The target is a hemerythrin domain-containing protein from a Deltaproteobacteria bacterium.

Target sequence: MPNAVQMIRQDHKKVKGLFRKFYQAKNNGAKKRIADQVIQELEVHTTLEEEIFYPAVQNELGDKEMIDEANKEHQQAKEIIQELKTLDSEDDQLKEQFAELVECIKHHVEEEESEMLPKAEESGMDLTDYGKQMSERKAELTGKTQTKTSKSKSGRKAKAKSKRRRSRRAA

Starting minibinder: QEENFTDAEYERMFLRLAKKMLAGKEFAKFRIERMERLIQKASPERAKEMQKIFDKAIKILSQ

In silico complex, binder last:
Amino acid sequence: MPNAVQMIRQDHKKVKGLFRKFYQAKNNGAKKRIADQVIQELEVHTTLEEEIFYPAVQNELGDKEMIDEANKEHQQAKEIIQELKTLDSEDDQLKEQFAELVECIKHHVEEEESEMLPKAEESGMDLTDYGKQMSERKAELTGKTQTKTSKSKSGRKAKAKSKRRRSRRAA
Amino acid sequence: QEENFTDAEYERMFLRLAKKMLAGKEFAKFRIERMERLIQKASPERAKEMQKIFDKAIKILSQ
């Protein structure tokens, strides 16, 4: 199971791979689908960082300026993402606006991997535990959009949870 | 690797960034670097025009 820094580096590598696939895609429909996948990956990734990793780094290292800059870069990416969401596969601007997102993310990743991630690795932070928290949160974010199959649950009473998931769910 | 863009596409990308630069009180460093790379990729004659626009925008933002 990857620790928090390994998860972040893995997400960065995945997104960079998707950038290459976007540029290699031969038709606009494929480009649009890849852009949408990149947006989804980035929105999950930034949520994990903002909810778990950045607060942990700030609490352990106290480097508020570094965290503020990272959050500013996230805001810049979110603005471009919102612009991209207004474009369909036939918009001439799709390729152009995606290239701007690529540059924004490359800049952010370079800053993060050269400074924040090494500092977190050297800090003594429990990166294994933070990685576990991030993995659990990631499953909630992606599992809820992709349902757990059968159904969502049930029993509005969380207390009965220790007793059993009712099979069936009666609701 | 970045997609190959036509000269018209490079110019449009550059002009859109210039407009964002002039509309925002703060202009992100990655956008400045992007504009510089777009000038480098343009033909010499287009690069001269783009450089003039870039220098003017930077001067305005510096006020």
């Amino acid at each position: 199971m990857p620790n928090a820094v390994q998860m972040i580096r893995q997400d960065h590598k995945k997104v960079k791979g998707l950038f290459r696939k976007f540029y290699q895609a031969k038709n606009n429909g494929a480009k649009k689908r890849i852009a949408d996948q990149v947006i989804q990956e980035l929105e999950v990734h930034t949520t994990l960082e903002e909810e778990i990793f950045y607060p942990a780094v700030q609490n352990e290292l106290g480097d508020k300026e570094m965290i503020d800059e990272a959050n500013k870069e996230h805001q810049q990416a979110k603005e471009i993402i919102q612009e991209l969401k207004t474009l369909d596969s036939e918009d001439d601007q799709l390729k152009e606006q995606f290239a701007e997102l690529v540059e924004c993310i490359k800049h952010h990743v370079e800053e993060e991997e050269s400074e924040m991630l090494p500092k977190a690795e050297e800090s003594g932070m429990d990166l294994t535990d933070y990685g576990k928290q991030m993995s659990e949160r990631k499953a909630e974010l992606t599992g809820k959009t992709q349902t757990k199959t059968s159904k969502s649950k049930s029993g509005r009473k969380a207390k009965a949870k220790s007793k059993r998931r009712r099979s069936r769910r009666a609701a | 690797q970045e997609e190959n863009f036509t000269d018209a596409e490079y110019e449009r990308m550059f002009l859109r960034l210039a407009k964002k630069m002039l509309a925002g009180k703060e202009f992100a460093k990655f956008r400045i670097e992007r504009m510089e790379r777009l000038i480098q990729k343009a033909s010499p004659e287009r690069a001269k025009e783009m450089q003039k626009i870039f220098d003017k925008a930077i001067k305005i933002l510096s006020q």

Every structure and outcome here is a computed view of the interface, not something measured at the bench.

## Round 1: position 37

Applied to the starting binder, our first reference, Arg37Lys is predicted to be very detrimental to binding. Arg37, on helix 2, forms a salt bridge with target Glu103, and the variant cannot be placed reliably. Lysine keeps the charge, so charge alone does not explain this.

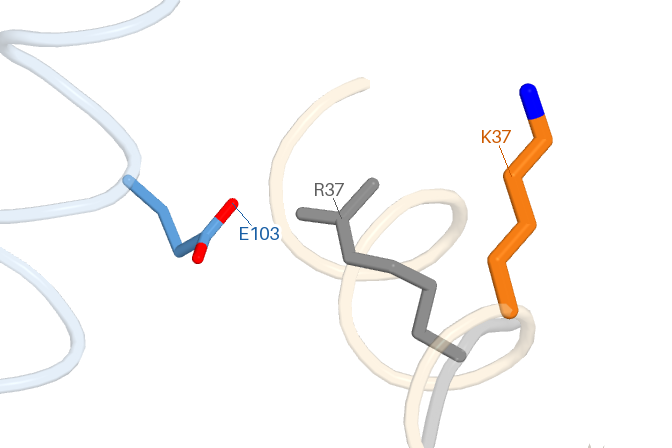
Arg37Lys overlaid on the earlier pose by target Glu103, with the old side chain gray, the new one orange and target residues blue. Dashes in these pictures mark polar contacts in a single prediction; the text follows the consensus of the predictions, so the two can differ.

## Round 2: position 13

Met13Lys versus the reference: the predicted advantage goes to the reference. Met13, on helix 1, rests against target Glu96. Lysine might seem a natural partner for that acid, but no dependable pose emerges. The spot may need methionine's long, nonpolar chain.

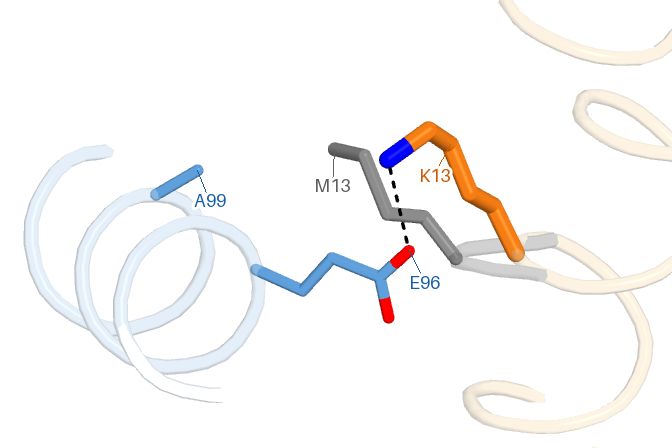
Met13Lys beside target Glu96 and Ala99.

## Round 3: positions 2, 16 and 20

The Glu2Arg/Arg16Glu/Lys20Met mutant should bind far less avidly than the reference. Glu2Arg removes a negative charge near target Glu103. On helix 1, however, Arg16 pairs with target Glu96 and hydrogen-bonds to Gln97, while Lys20 pairs with target Glu83 and Glu100. Reversing one charge and deleting the other probably outweighs any relief, though the variant's placement is uncertain.

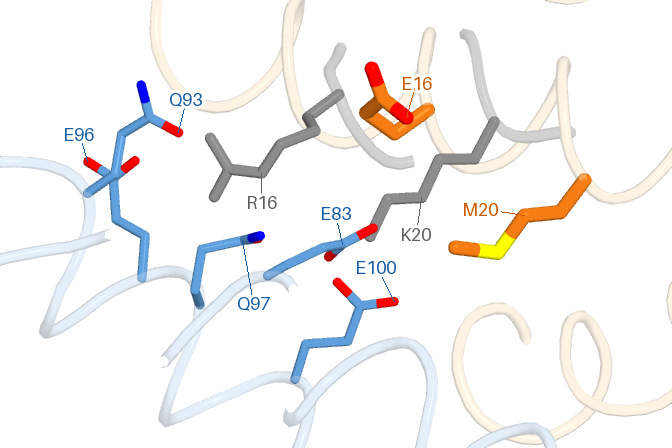
Arg16Glu and Lys20Met overlaid on the earlier pose, near target Glu83, Glu96, Gln97 and Glu100.

## Round 4: position 3

With Glu3Arg included, the binder is expected to underperform the reference. Glu3, in the N-terminal loop, lies against target Tyr23, and the variant has no trustworthy pose. Target Lys31 and Lys95 are nearby, so arginine may be meeting a positive patch.

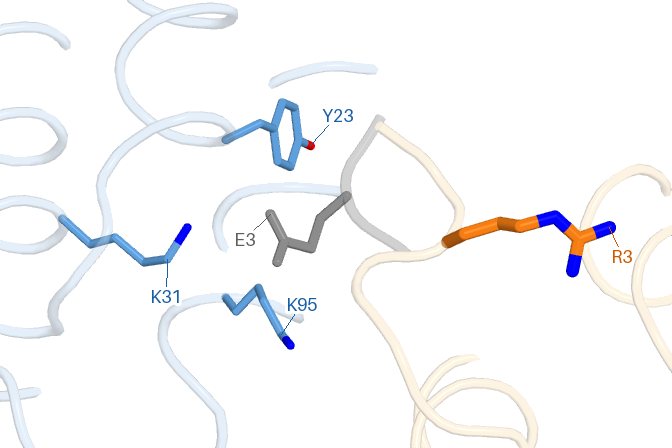
Glu3Arg overlaid on the earlier pose, near target Tyr23, Lys31 and Lys95.

## Round 5: position 37

Arg37Tyr is predicted to benefit binding, and it becomes the reference. Tyr37 makes no lasting contact with the target, and both its predecessor's salt bridge to target Glu103 and that of binder Arg34 disappear. The contacts don't explain the gain, but those bridges appear dispensable.

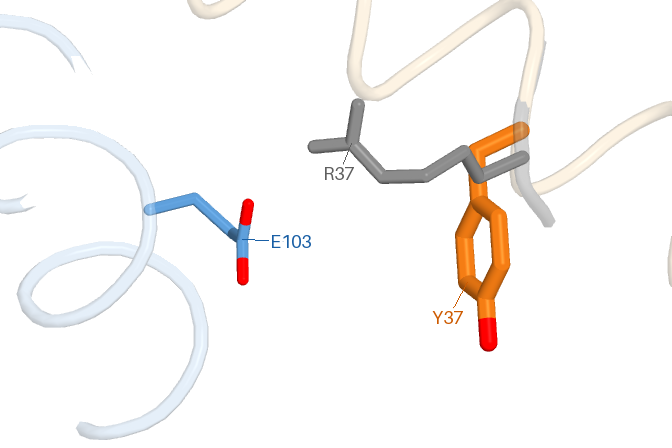
Arg37Tyr beside target Glu103.

## Round 6: positions 16, 28 and 30

Arg16His/Ala28Val/Phe30Asn against the reference: a large predicted advantage to the reference. Arg16 pairs with target Glu96, loop residue Ala28 grazes target Gln76, and Phe30 on helix 2 nestles among target Gln76, Ile80, Glu103, Cys104 and His107. The variant docks inconclusively. Losing both a reliable positive charge and a well-seated ring is a plausible cause, though neither is tested alone.

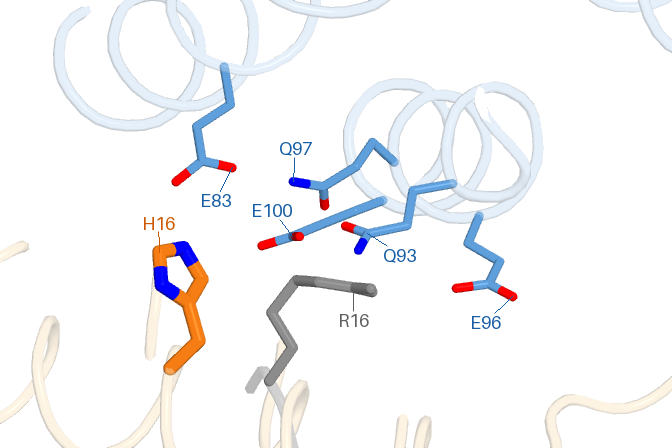
Arg16His overlaid on the earlier pose, near target Glu96, Gln97 and Glu100.

## Round 7: positions 27 and 33

The Phe27Tyr/Glu33Phe mutant should bind much more weakly than the reference. Loop residue Phe27 only brushes target Lys72, and Glu33 on helix 2 only brushes target His107. The variant has no convincing pose, which such marginal contacts do not explain.

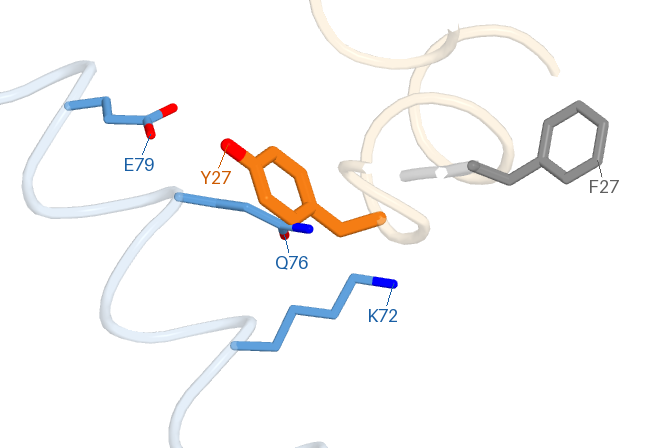
Phe27Tyr overlaid on the earlier pose, near target Lys72, Gln76 and Glu79.

## Round 8: position 31

Carrying Arg31Gln, the binder is predicted to fall far short of the reference. Arg31, on helix 2, forms a salt bridge with target Glu100, which neutral glutamine cannot replace. The pose becomes unreliable, suggesting that this version of the binder leans on that pairing.

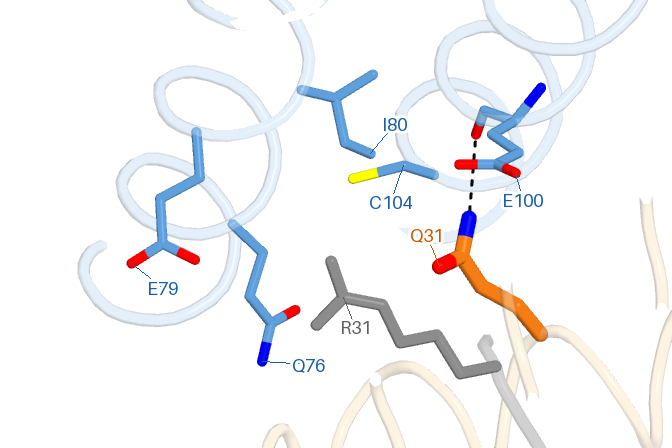
Arg31Gln near target Gln76, Glu79 and Glu100.

## Round 9: positions 8 and 28

Ala8Glu/Ala28Asn is predicted to help binding, and both swaps carry forward. Position 8, on helix 1, stays clear of the target either way. Where Ala28 merely skimmed target Gln76, the Asn28 amide hydrogen-bonds to it, although binder Phe30 loses touch with that glutamine. The new bond is the likelier explanation, but the swaps are not separated.

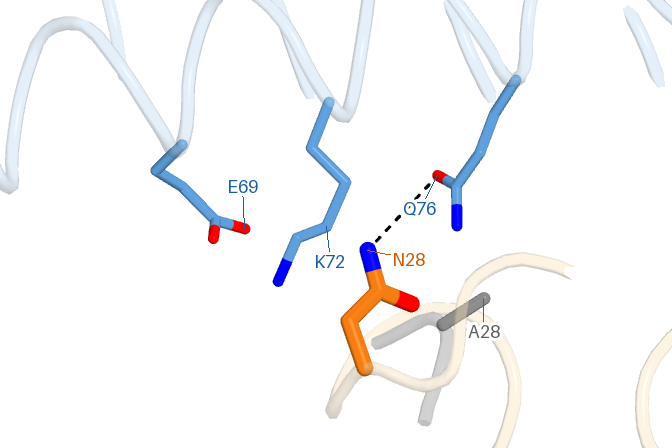
Ala28Asn near target Glu69, Lys72 and Gln76.

## Round 10: position 13

Met13Thr versus the reference: the prediction heavily favors the reference. Met13 now lies across target Glu96 and Glu100, whereas threonine hardly reaches Glu96. Together with round 2, this suggests a need for both length and nonpolar character. Threonine's branching also suits helices poorly.

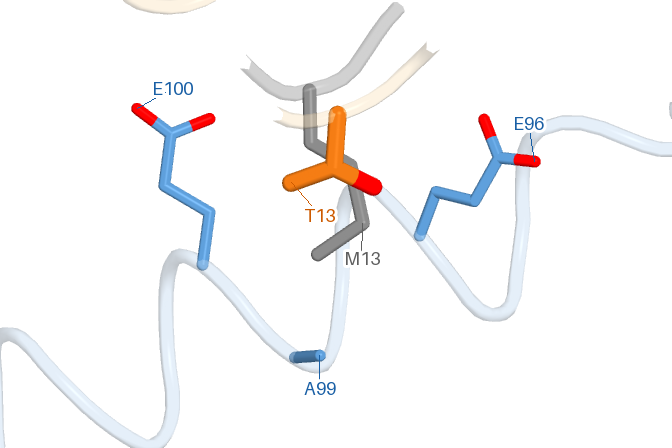
Met13Thr near target Glu96, Ala99 and Glu100.

## Round 11: positions 3, 25 and 26

The Glu3Met/Lys25Asn/Glu26Tyr mutant should bind less avidly than the reference. Met3 keeps target Tyr23 and adds Phe22 and Ala99. In the loop between the helices, Asn25 gives up a faint contact with target Glu79, and Tyr26 leans on that residue instead of target Lys72. Binder Asn28 loses its hydrogen bond to target Gln76, which may cost more than the extra packing earns.

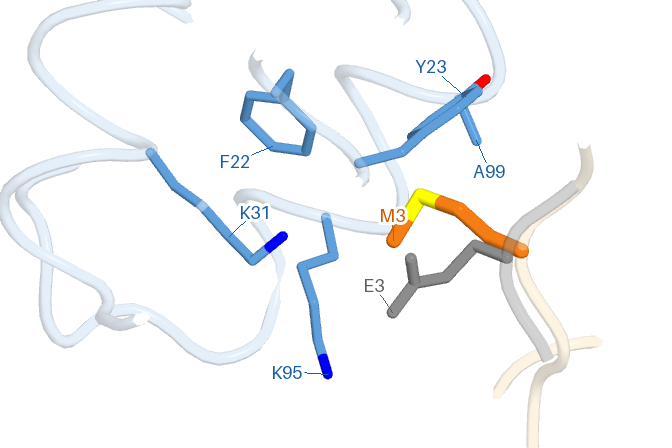
Glu3Met near target Phe22, Tyr23 and Ala99.

## Round 12: positions 9 and 27

With Glu9Gln/Phe27Tyr, the binder is expected to trail the reference badly. Glu9, on helix 1, sits against like-charged target Glu96, while Phe27 has no stable contact. Neither replacement engages the target, and the pose shifts. Binder Phe5 slides from target Lys95 and Glu96 to Val102 and Glu103, binder Tyr10 meets Glu103, and Met13 leaves Glu96. That displacement may account for the loss.

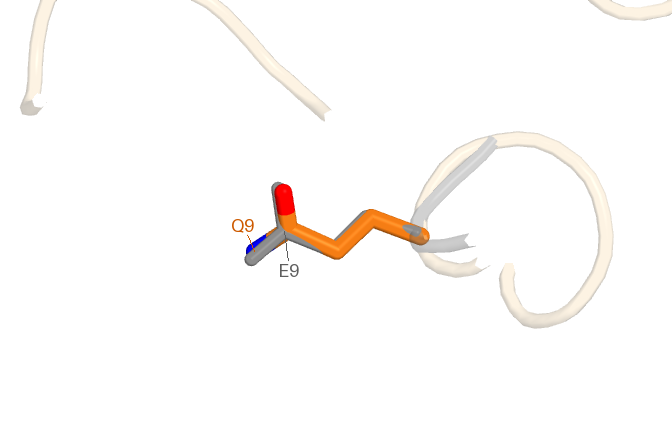
Glu9Gln with the old binder overlaid on the new pose, and no target residue close enough to draw.

## Round 13: positions 9, 33 and 37

Applied to the reference, Glu9Gln/Glu33Phe/Tyr37Lys is predicted to improve binding, and all three swaps are kept. Gln9 stays against target Glu96 and plausibly trades repulsion for its new hydrogen bond. Positions 33 and 37 make no persistent contact before or after, and binder Arg31 leaves target Gln76.

Each new residue has appeared in a losing variant, so context matters. Phe27Tyr, common to rounds 7 and 12, becomes a suspect there.

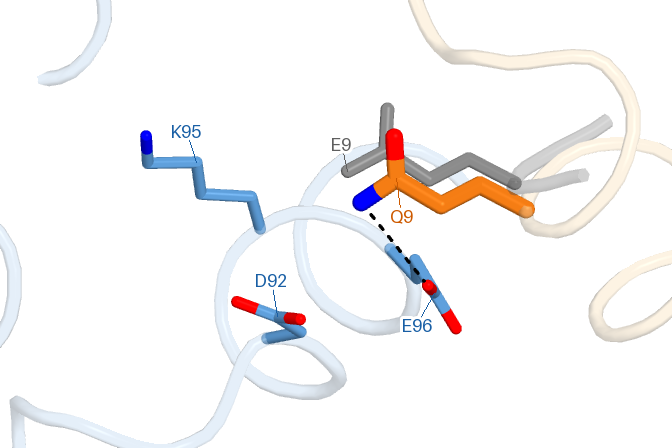
Glu9Gln near target Asp92, Lys95 and Glu96.

## Round 14: position 31

Arg31Gln against the reference: roughly a tie in predicted binding, so the reference stays. Arg31 now pairs with target Glu79, and glutamine loses that bridge with nothing in return. Unlike in round 8, target Glu100 has binder Arg34 as a partner, which may be why Arg31 is expendable.

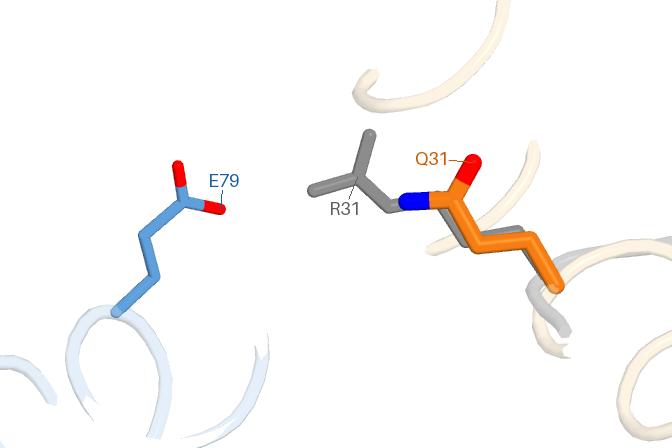
Arg31Gln beside target Glu79.

## Round 15: positions 31 and 34

The Arg31Tyr/Arg34Leu mutant should bind more avidly than the reference, and replaces it. Tyr31 trades the bridge to target Glu79 for packing against Gln76. Leu34, also on helix 2, gives up the bridge to target Glu100 but lies against both Glu100 and Glu103.

Elsewhere, binder Arg16 moves from target Gln93 and Glu96 to Glu83 and Glu100, Met13 leaves Glu100, and Phe30 gains target Ile80. Helix 2 seems to fit more snugly while helix 1 supplies the charge.

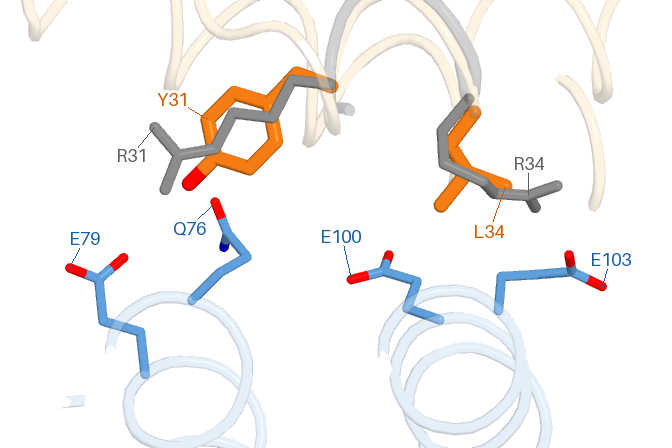
Arg31Tyr and Arg34Leu near target Gln76, Glu79, Glu100 and Glu103.

## Round 16: positions 26, 27 and 31

With Glu26Gly/Phe27Tyr/Tyr31Gln in place, the binder is predicted to lag far behind the reference. Neither loop position holds the target before or after, and Gln31 only grazes target Gln76. Binder Phe30 loses target Ile80 and binder Lys29 loses its bridge to target Glu69. A new bridge from binder Lys20 to target Glu100 apparently cannot compensate.

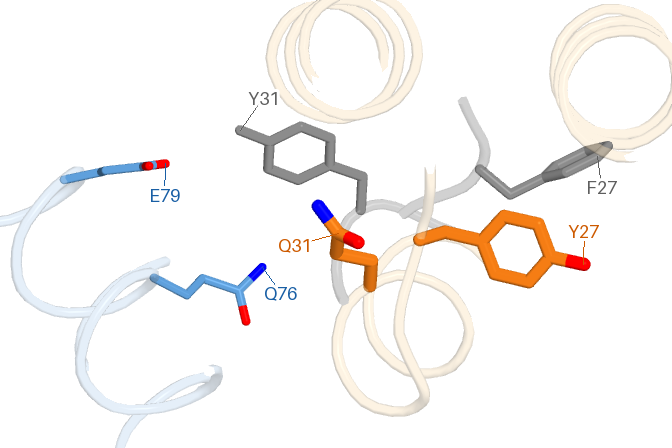
Tyr31Gln and Phe27Tyr near target Gln76 and Glu79.

## Round 17: position 31

Tyr31Gln alone is predicted to be severely detrimental to binding, so it could account for round 16. Gln31 lets go of target Gln76, and the same Phe30 and Lys29 contacts vanish. Binder Leu17 and Lys20 pick up target Glu100, and binder Glu26 pairs with target Lys72. The tyrosine ring probably helps seat helix 2, a job this arrangement needs and glutamine cannot do.

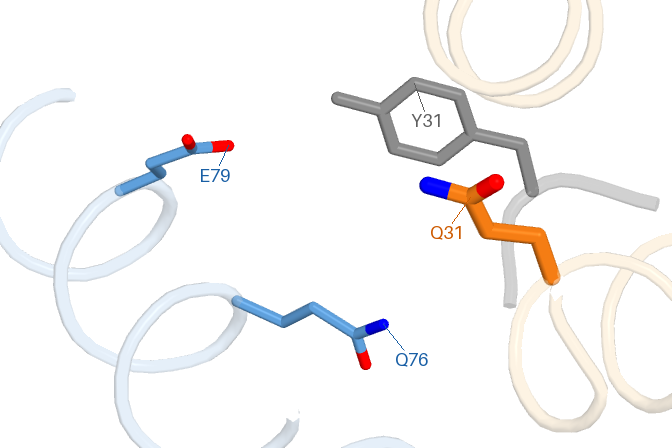
Tyr31Gln near target Gln76 and Glu79.

## Round 18: positions 20, 30 and 34

Lys20Ala/Phe30Leu/Leu34Pro versus the reference: a wide predicted margin for the reference. Ala20 loses the bridge to target Glu83. Leu30 touches target Glu73 and Gln76 but abandons Ile80, Glu103 and Cys104. Pro34 loses target Glu100 and Glu103 and may distort helix 2, though binder Phe33 gains target His107. Any of the three could be responsible.

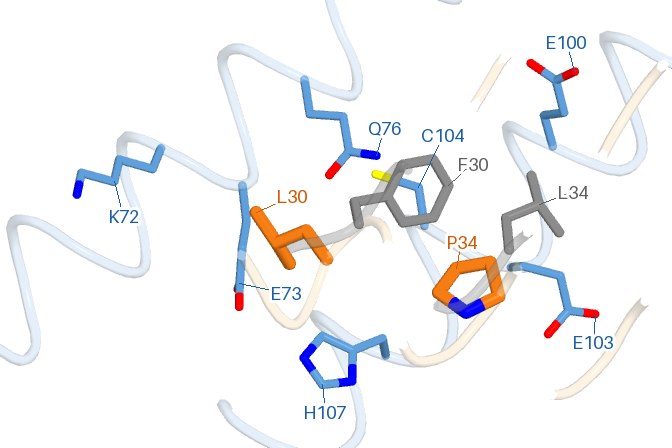
Phe30Leu and Leu34Pro near target Glu73, Gln76, Glu100, Glu103 and Cys104.

## What this target wants

The best design is the round 15 variant, Ala8Glu/Glu9Gln/Ala28Asn/Arg31Tyr/Glu33Phe/Arg34Leu/Arg37Lys relative to the start. It has a confidently modelled interface and far better predicted binding.

Final sequence: QEENFTDEQYERMFLRLAKKMLAGKEFNKFYIFLMEKLIQKASPERAKEMQKIFDKAIKILSQ

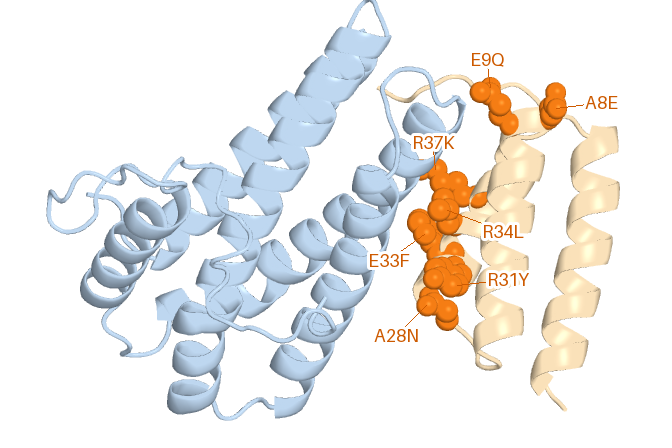
The final complex, with the target pale blue, the binder pale orange and changed side chains as orange spheres.

The predictions favor a helix 1 that complements the target's acidic face. Binder Arg12 pairs with target Glu96, Arg16 with Glu83 and Glu100, and Lys20 with Glu83. Neutral Gln9 and long, nonpolar Met13 rest on target Glu96. In the N-terminal loop, Phe5 covers target Lys95, Glu96 and Ala99, and acidic Glu3 pairs with target Lys31.

Around helix 2 they favor close packing: Phe30 against target Ile80 and Cys104, Tyr31 against Gln76, and Leu34 against Glu100 and Glu103. Polar contacts flank this patch, with binder Asn28 reaching target Gln76, Lys29 reaching Glu69 and Lys37 reaching Glu103, though the preference at 37 depends on context.

They disfavor arginine at binder position 3, lysine or threonine at 13, and glutamine in place of Tyr31. Tyrosine at 27, proline at 34 and replacements of Arg16, Lys20 or Phe30 also merit caution, although these appear only in combinations. Even on this acidic surface, good packing can be predicted to beat salt bridges.